# Fitting a nanobody to UPF0235 protein TEU_07805

The surface that this nanobody covers on UPF0235 protein TEU_07805 combines a strand and its preceding loop, parts of two helices, and the C-terminal tail. It offers hydrophobic side chains and exposed backbone groups, bordered by several lysines.

Target: MGAKFLKDTKDGALLLIYVQPKAKKNGIEGVDEWRGRLKVRIQAPPVEGKANREVVKFFSKMLGADVEIVGGETSREKTLLIRGLSAEEVRKKLGL

Starting nanobody (VHH): EVQLVESGGGLVQAGGSLRLSCVASGITISNHWLAWYRQPPGNERDWVATINNWGIGYADSVKGRFTVSRDNAKNTLYLQMNSLEPEDTATYYCWDMNDMIWGQGTLVTVSS

The two are predicted to dock like this:
């Protein structure tokens, strides 16, 4: 089964995540099969973009790429654009 | 107390093999998203391999030469490194992506 939360675009790859803010540590929780999203904990309050900046920092470091939120800025269900990597490259780094 | 402890590093000649171990204590790493990274001297940490319940991924520079595996009964992550090259010289770290815990690292030196 391929990763339903990863999709190629002309600018890179889209990654669908579900964010749990206010965590003690950033980290991957696993795959949320019901939502079709990668579930992550983020060490930031859900206040005025702090969680969004932490999400971007976390995934940029993990993937070694520029990351931008392109959907769901005010939602726990977010869509990230991973610039410069294909969905396959992202999938390999996540072990999917 | 939660710890990841790498071992198995050392000096090896080019073309040789080493097997690294990462033993977890204080947590159970079965079903976790686990990775090996390496930091060459004077450089940043580079991704090497990832293993989880969905699959395995390798960096292109090590594919075909390195094999990541785990033994859940021993709570241990492994990296089998074959056909080593001087460019593989680095401190190797294991990483638990679920808990964001790094090991302290084990040095691998590959001489020509």

Residues are numbered sequentially along each chain, without an antibody numbering scheme. Every structure and binding outcome here is predicted, and none is measured. Each step makes replacements in the working design, the best binder so far, and is judged against it.

## Step 1: Asn98Lys

The binder's Asn98, in CDR3, hydrogen bonds to the backbone of target Ile28, while its own backbone bonds to target Arg41. With lysine here, the design comes out far behind in the prediction and has no reliable pose. Lysine probably cannot reproduce the short amide's bond, and it brings positive charge near Arg41. Asn98 stays.

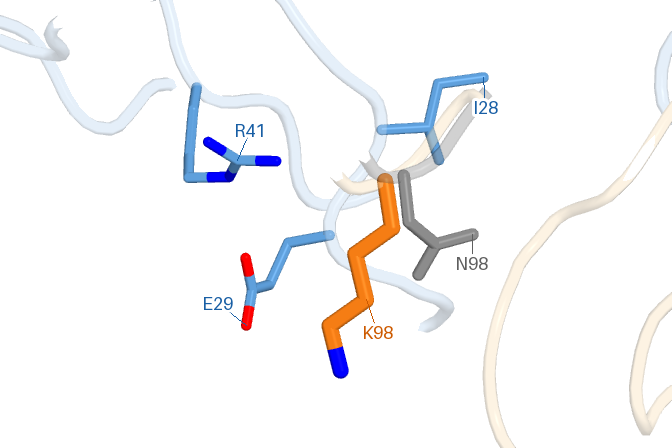
Asn98Lys beside target Ile28, Glu29 and Arg41, with the old side chain gray, the new one orange and target residues blue. Dashes in these pictures mark polar contacts in a single prediction; the discussion ignores those that don't recur across predictions.

## Step 2: Gly57Arg and Met100Gly

In CDR2, Gly57 only grazes target Lys92 and Gly95; in CDR3, Met100 rests on target Phe58. The pair comes out ahead in the prediction, and both replacements enter the working design.

Arg57 packs against target Lys92 and Gly95, forms a salt bridge with Glu88 and bonds to the backbone of Leu96, though it lies near the like-charged Arg91. Gly100 brushes target Asn26, and binder Trp95 takes up contact with Phe58. Binder Gly55 loses its backbone bond to the tail, and binder Arg45 approaches target Lys61. Neither replacement can be credited separately.

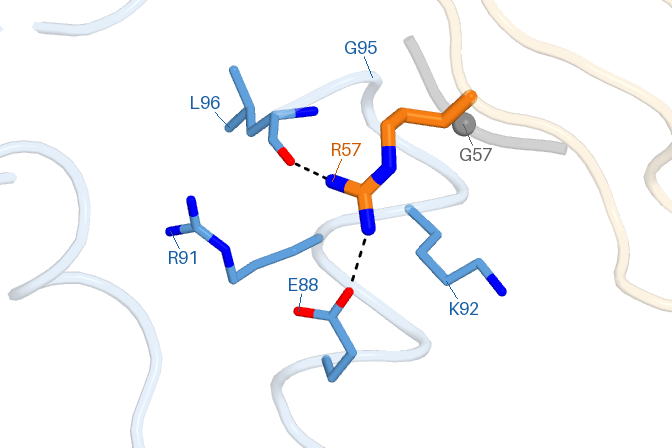
Gly57Arg with target Glu88, Arg91, Lys92, Gly95 and Leu96.

## Step 3: Trp54Phe

Trp54 of CDR2 lies against target Val31 and Leu96. The prediction puts phenylalanine ahead, and it is carried forward. It touches the same residues, so the contacts do not explain the gain; a smaller ring may simply settle more easily.

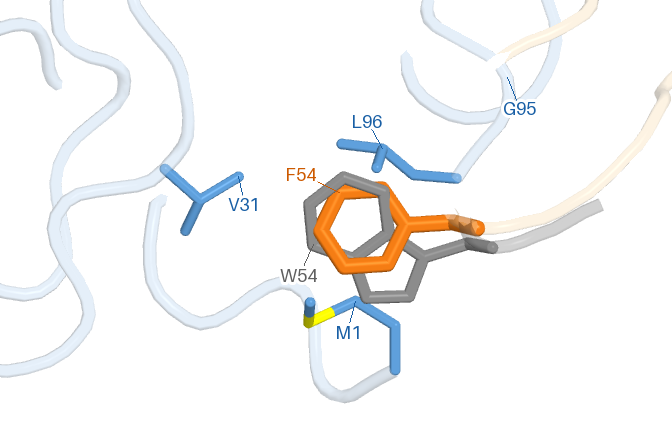
Trp54Phe with target Met1, Val31, Gly95 and Leu96.

## Step 4: Thr50Ile and Gly100Asn

Thr50 of CDR2 bonds to the backbone of target Lys93 and packs against Leu94 and Gly95, while binder Gly100 skims target Asn26. Together the replacements fall far behind in the prediction and are dropped.

Ile50 keeps the packing but lacks a hydroxyl for the bond. Asn100 packs against Asn26, and binder Trp102 loses touch with target Lys61. The missing bond is a plausible cause, but crowding at position 100 could also contribute.

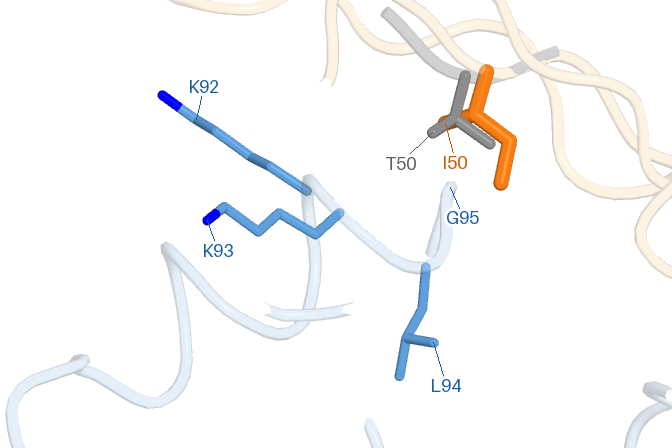
Thr50Ile with target Lys92, Lys93, Leu94 and Gly95.

## Step 5: Arg57Pro

The binder's Arg57 reaches target Glu88 and the Leu96 backbone while lying along Lys92 and Gly95. Proline comes out behind in the prediction, so arginine remains. The new residue keeps the packing but neither polar link, and binder Trp33 and Thr50 both lose contact with target Leu94. Proline's rigid ring may shift how CDR2 sits.

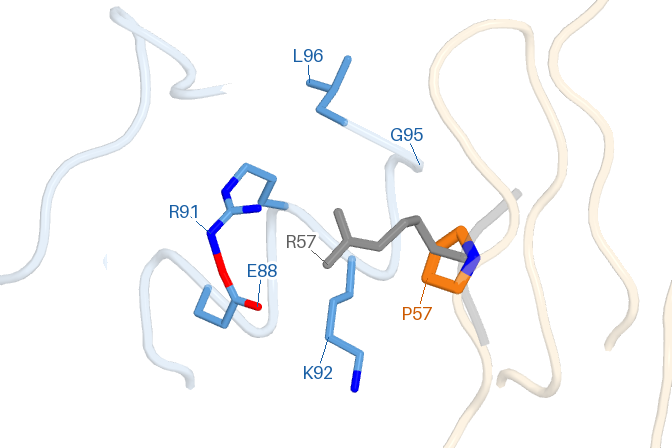
Arg57Pro with target Glu88, Arg91, Lys92, Gly95 and Leu96.

## Step 6: Trp95Arg

At the base of CDR3, Trp95 covers target Phe58 and Met62. Arginine leaves the design far behind in the prediction, without a dependable pose, and is discarded. A charged group probably suits this hydrophobic patch poorly, especially with target Lys61 nearby.

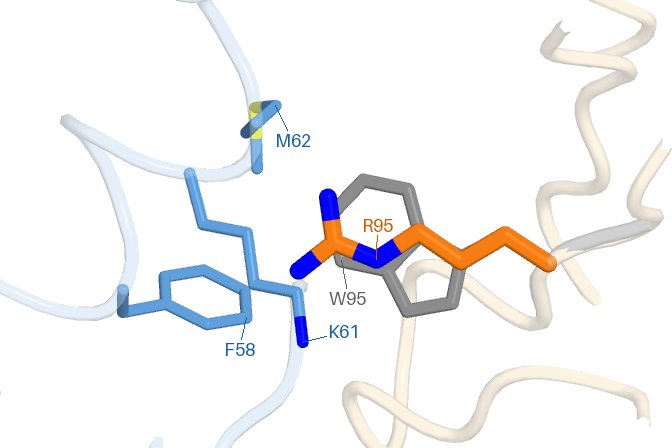
Trp95Arg overlaid on the earlier pose, with target Phe58, Lys61 and Met62.

## Step 7: Trp95Tyr

The same tryptophan, resting on target Phe58 and Met62, now becomes tyrosine. This variant comes out ahead in the prediction and becomes the working design.

Tyr95 keeps Met62 but gives up Phe58. Meanwhile, binder Tyr37 gains contact with Met62, and binder Trp33 with target Leu96. The smaller ring seems to preserve aromatic packing while letting its neighbors close in.

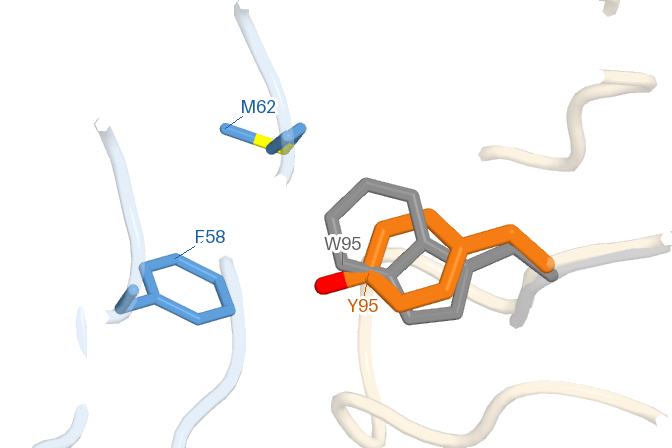
Trp95Tyr with target Phe58 and Met62.

## Step 8: Met97Val

Met97 of CDR3 pairs its backbone with target Ile28 and packs against Ile28 and Met62. Valine lands far behind in the prediction, with no trustworthy pose, and methionine stays. Although hydrophobic, valine is short and branches next to the backbone, so it probably cannot fill the same space.

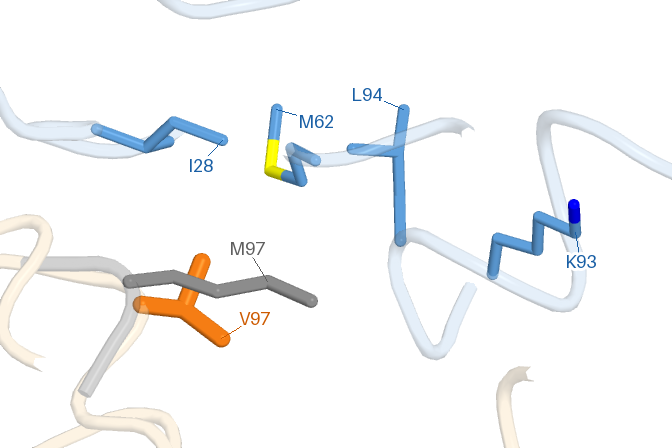
Met97Val with target Ile28, Met62, Lys93 and Leu94.

## Step 9: Phe54His

The binder's Phe54 contacts target Val31 and Leu96. Histidine comes out about level in the prediction, and the working design keeps phenylalanine. His54 touches Leu96 but not Val31, suggesting that a compact ring suffices and that the Val31 contact is dispensable here.

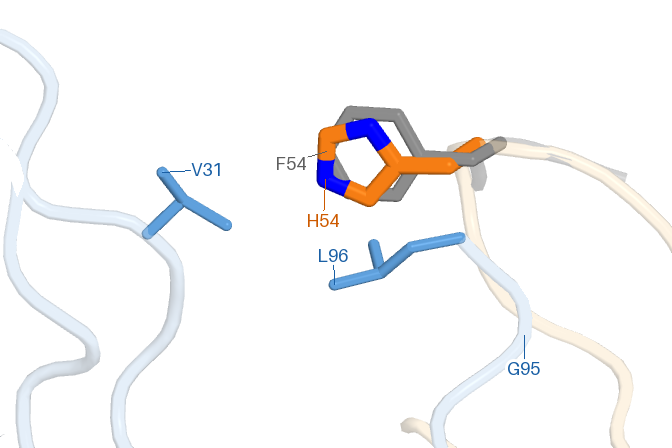
Phe54His with target Val31, Gly95 and Leu96.

## Step 10: Phe54Met and Met97Tyr

Binder Phe54 sits on target Val31 and Leu96, and binder Met97 on target Ile28 and Met62. The prediction places the double replacement far behind and yields no firm pose, so neither is kept. Tyrosine may be too bulky for methionine's space, but losing the ring at position 54 could matter too.

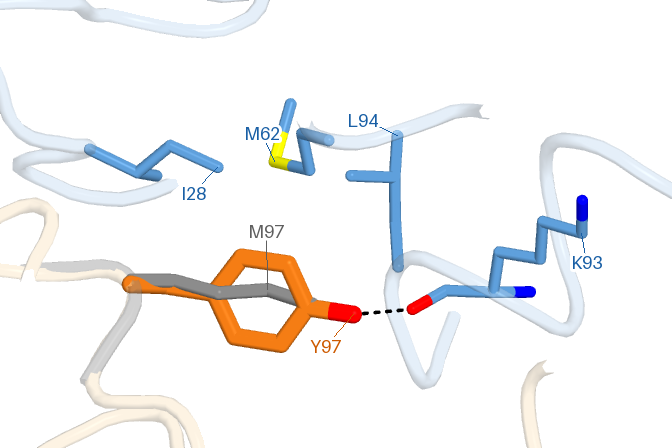
Met97Tyr with target Ile28, Met62, Lys93 and Leu94.

## Step 11: Met97Leu

Leucine now replaces the binder methionine that lies against target Ile28 and Met62. It comes out behind in the prediction and is not adopted. Leu97 keeps the backbone bond and the packing, and even adds target Leu94, so the contacts alone do not account for the setback. Methionine's flexible, unbranched shape may fit better.

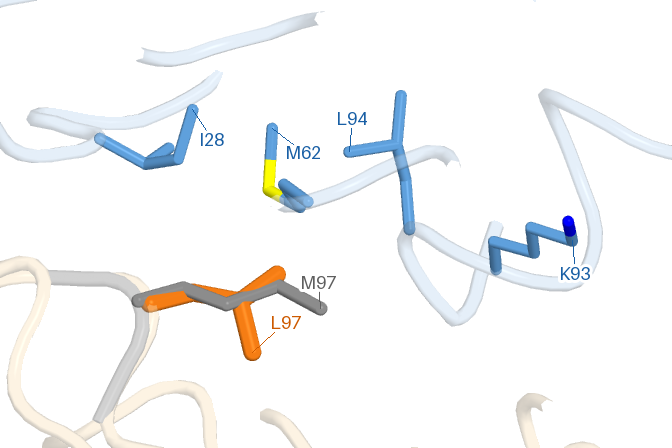
Met97Leu with target Ile28, Met62, Lys93 and Leu94.

## Step 12: Thr50Trp

The binder's Thr50 sits against target Leu94 and Gly95, bonded to the Lys93 backbone. With tryptophan, the design drops far behind in the prediction and finds no convincing pose. Threonine stays. Like isoleucine, tryptophan removes the hydroxyl, and its bulk probably adds a clash.

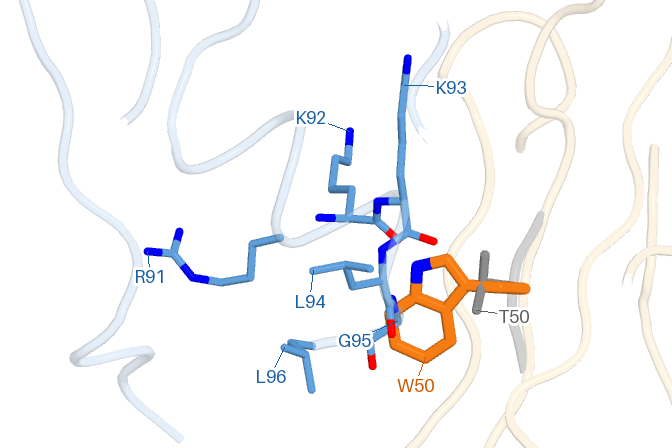
Thr50Trp overlaid on the earlier pose, with target residues Arg91 through Leu96.

## Step 13: Trp33Tyr

Trp33 of CDR1 nestles among target Ile28, Val31, Leu38, Leu94 and Leu96. Tyrosine comes out far behind in the prediction, its pose uncertain, and is set aside. The smaller ring likely underfills this hydrophobic hollow while placing a hydroxyl among nonpolar groups. The same exchange helped at binder position 95, so its effect depends on the surroundings.

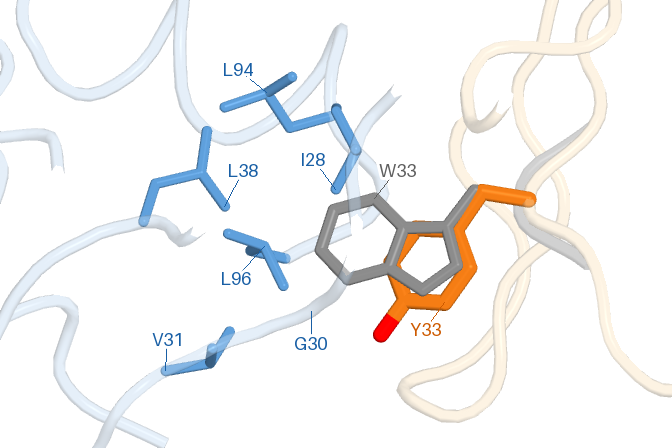
Trp33Tyr overlaid on the earlier pose, with target Ile28, Gly30, Val31, Leu38, Leu94 and Leu96.

## Step 14: Arg57Val

Binder Arg57 links to target Glu88 and the Leu96 backbone, and packs on Gly95 and the like-charged Lys92. Valine roughly ties in the prediction, leaving arginine in place.

Val57 retains only the packing, while binder Asn52 gains a bond to the backbone of target Gly95. The salt bridge thus appears optional, perhaps because nearby repulsion offsets it. Proline's setback then more likely reflects its backbone constraints.

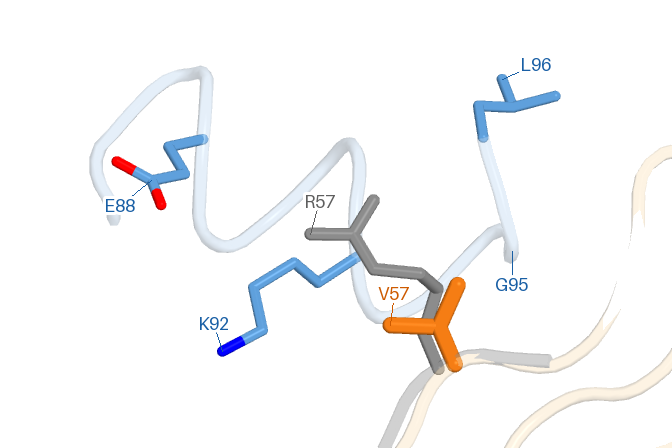
Arg57Val with target Glu88, Lys92, Gly95 and Leu96.

## Step 15: Tyr58Trp and Gly100Tyr

Tyr58 of CDR2 makes only glancing contact with target Lys92, and binder Gly100 now shares a backbone hydrogen bond with target Asn26. These replacements finish far behind in the prediction, with no settled pose, and both are dropped. A ring at position 100 may obstruct that close backbone approach, although Trp58 cannot be ruled out.

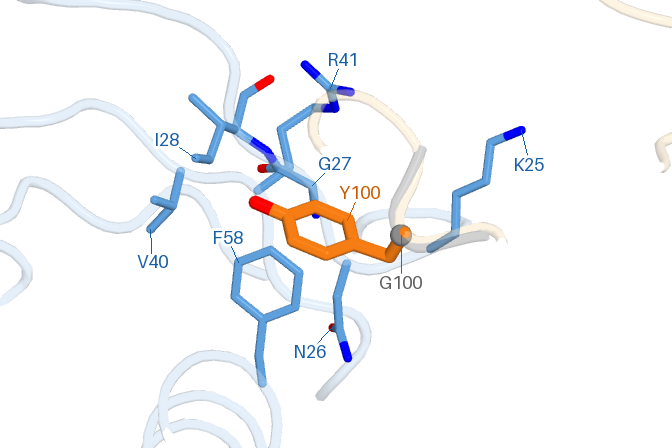
Gly100Tyr overlaid on the earlier pose, with target Lys25, Asn26, Gly27, Ile28, Val40, Arg41 and Phe58.

## Step 16: Asn52Trp

Asn52 of CDR2 bonds to the backbone of target Leu94 and lies against Gly95. The prediction leaves tryptophan far behind and cannot place the binder reliably. Asparagine stays, its small amide apparently better suited to the tail's exposed backbone.

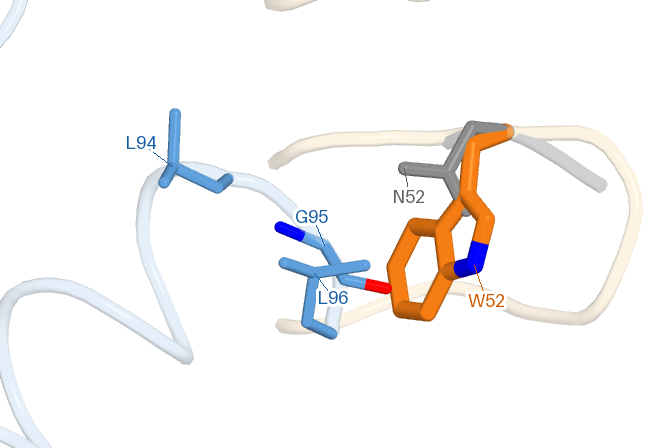
Asn52Trp overlaid on the earlier pose, with target Leu94, Gly95 and Leu96.

## Step 17: Asn52Tyr

Tyrosine takes the place of the same binder asparagine, beside target Leu94 and Gly95. It too comes out far behind in the prediction, lacks a credible pose and is discarded. Its hydroxyl can form hydrogen bonds, but probably reaches too far to substitute for the amide.

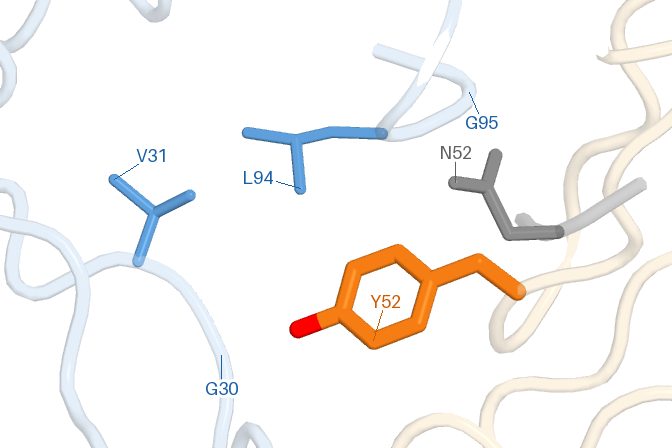
Asn52Tyr with target Gly30, Val31, Leu94 and Gly95.

## The resulting design

The best design is that of step 7, carrying Trp54Phe, Gly57Arg, Trp95Tyr and Met100Gly. It comes out far ahead of the starting nanobody in the prediction, with a confidently modelled interface.

Final sequence: EVQLVESGGGLVQAGGSLRLSCVASGITISNHWLAWYRQPPGNERDWVATINNFGIRYADSVKGRFTVSRDNAKNTLYLQMNSLEPEDTATYYCYDMNDGIWGQGTLVTVSS

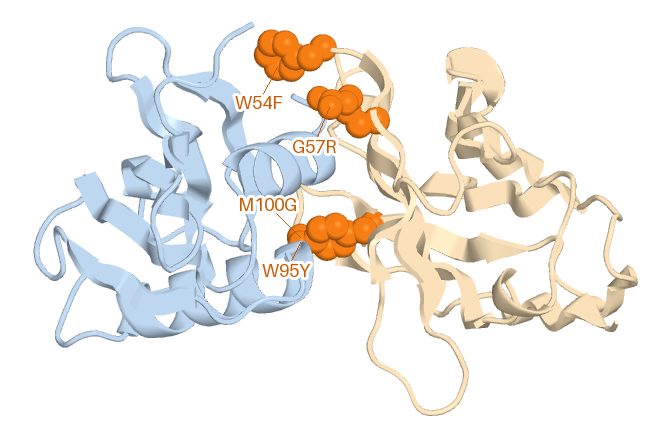
The whole final complex, with the target pale blue, the binder pale orange and the side chains that differ from the start as orange spheres.

## What this target wants from a binder

The predictions favor a closely fitted hydrophobic center. Binder Trp33 fills the hollow between the target's strands and tail, flexible Met97 lies against target Ile28 and Met62, and Tyr95 joins it on Met62. Compact rings do better than tryptophan at binder positions 54 and 95.

Around this center, they favor small residues that bond to target backbone: binder Thr50 to Lys93, Asn52 to Leu94, Asn98 to Ile28 and possibly Gly100 to Asn26, although position 100 is never changed alone. At the rim, position 57 accepts arginine or valine. Binder Asp60 and Asp99 form modelled salt bridges with target Lys92 and Lys25, but their value is untested.

The predictions disfavor positive charge at binder positions 95 and 98, large rings at 50 and 52, branched side chains at 97, proline at 57 and tyrosine in place of Trp33.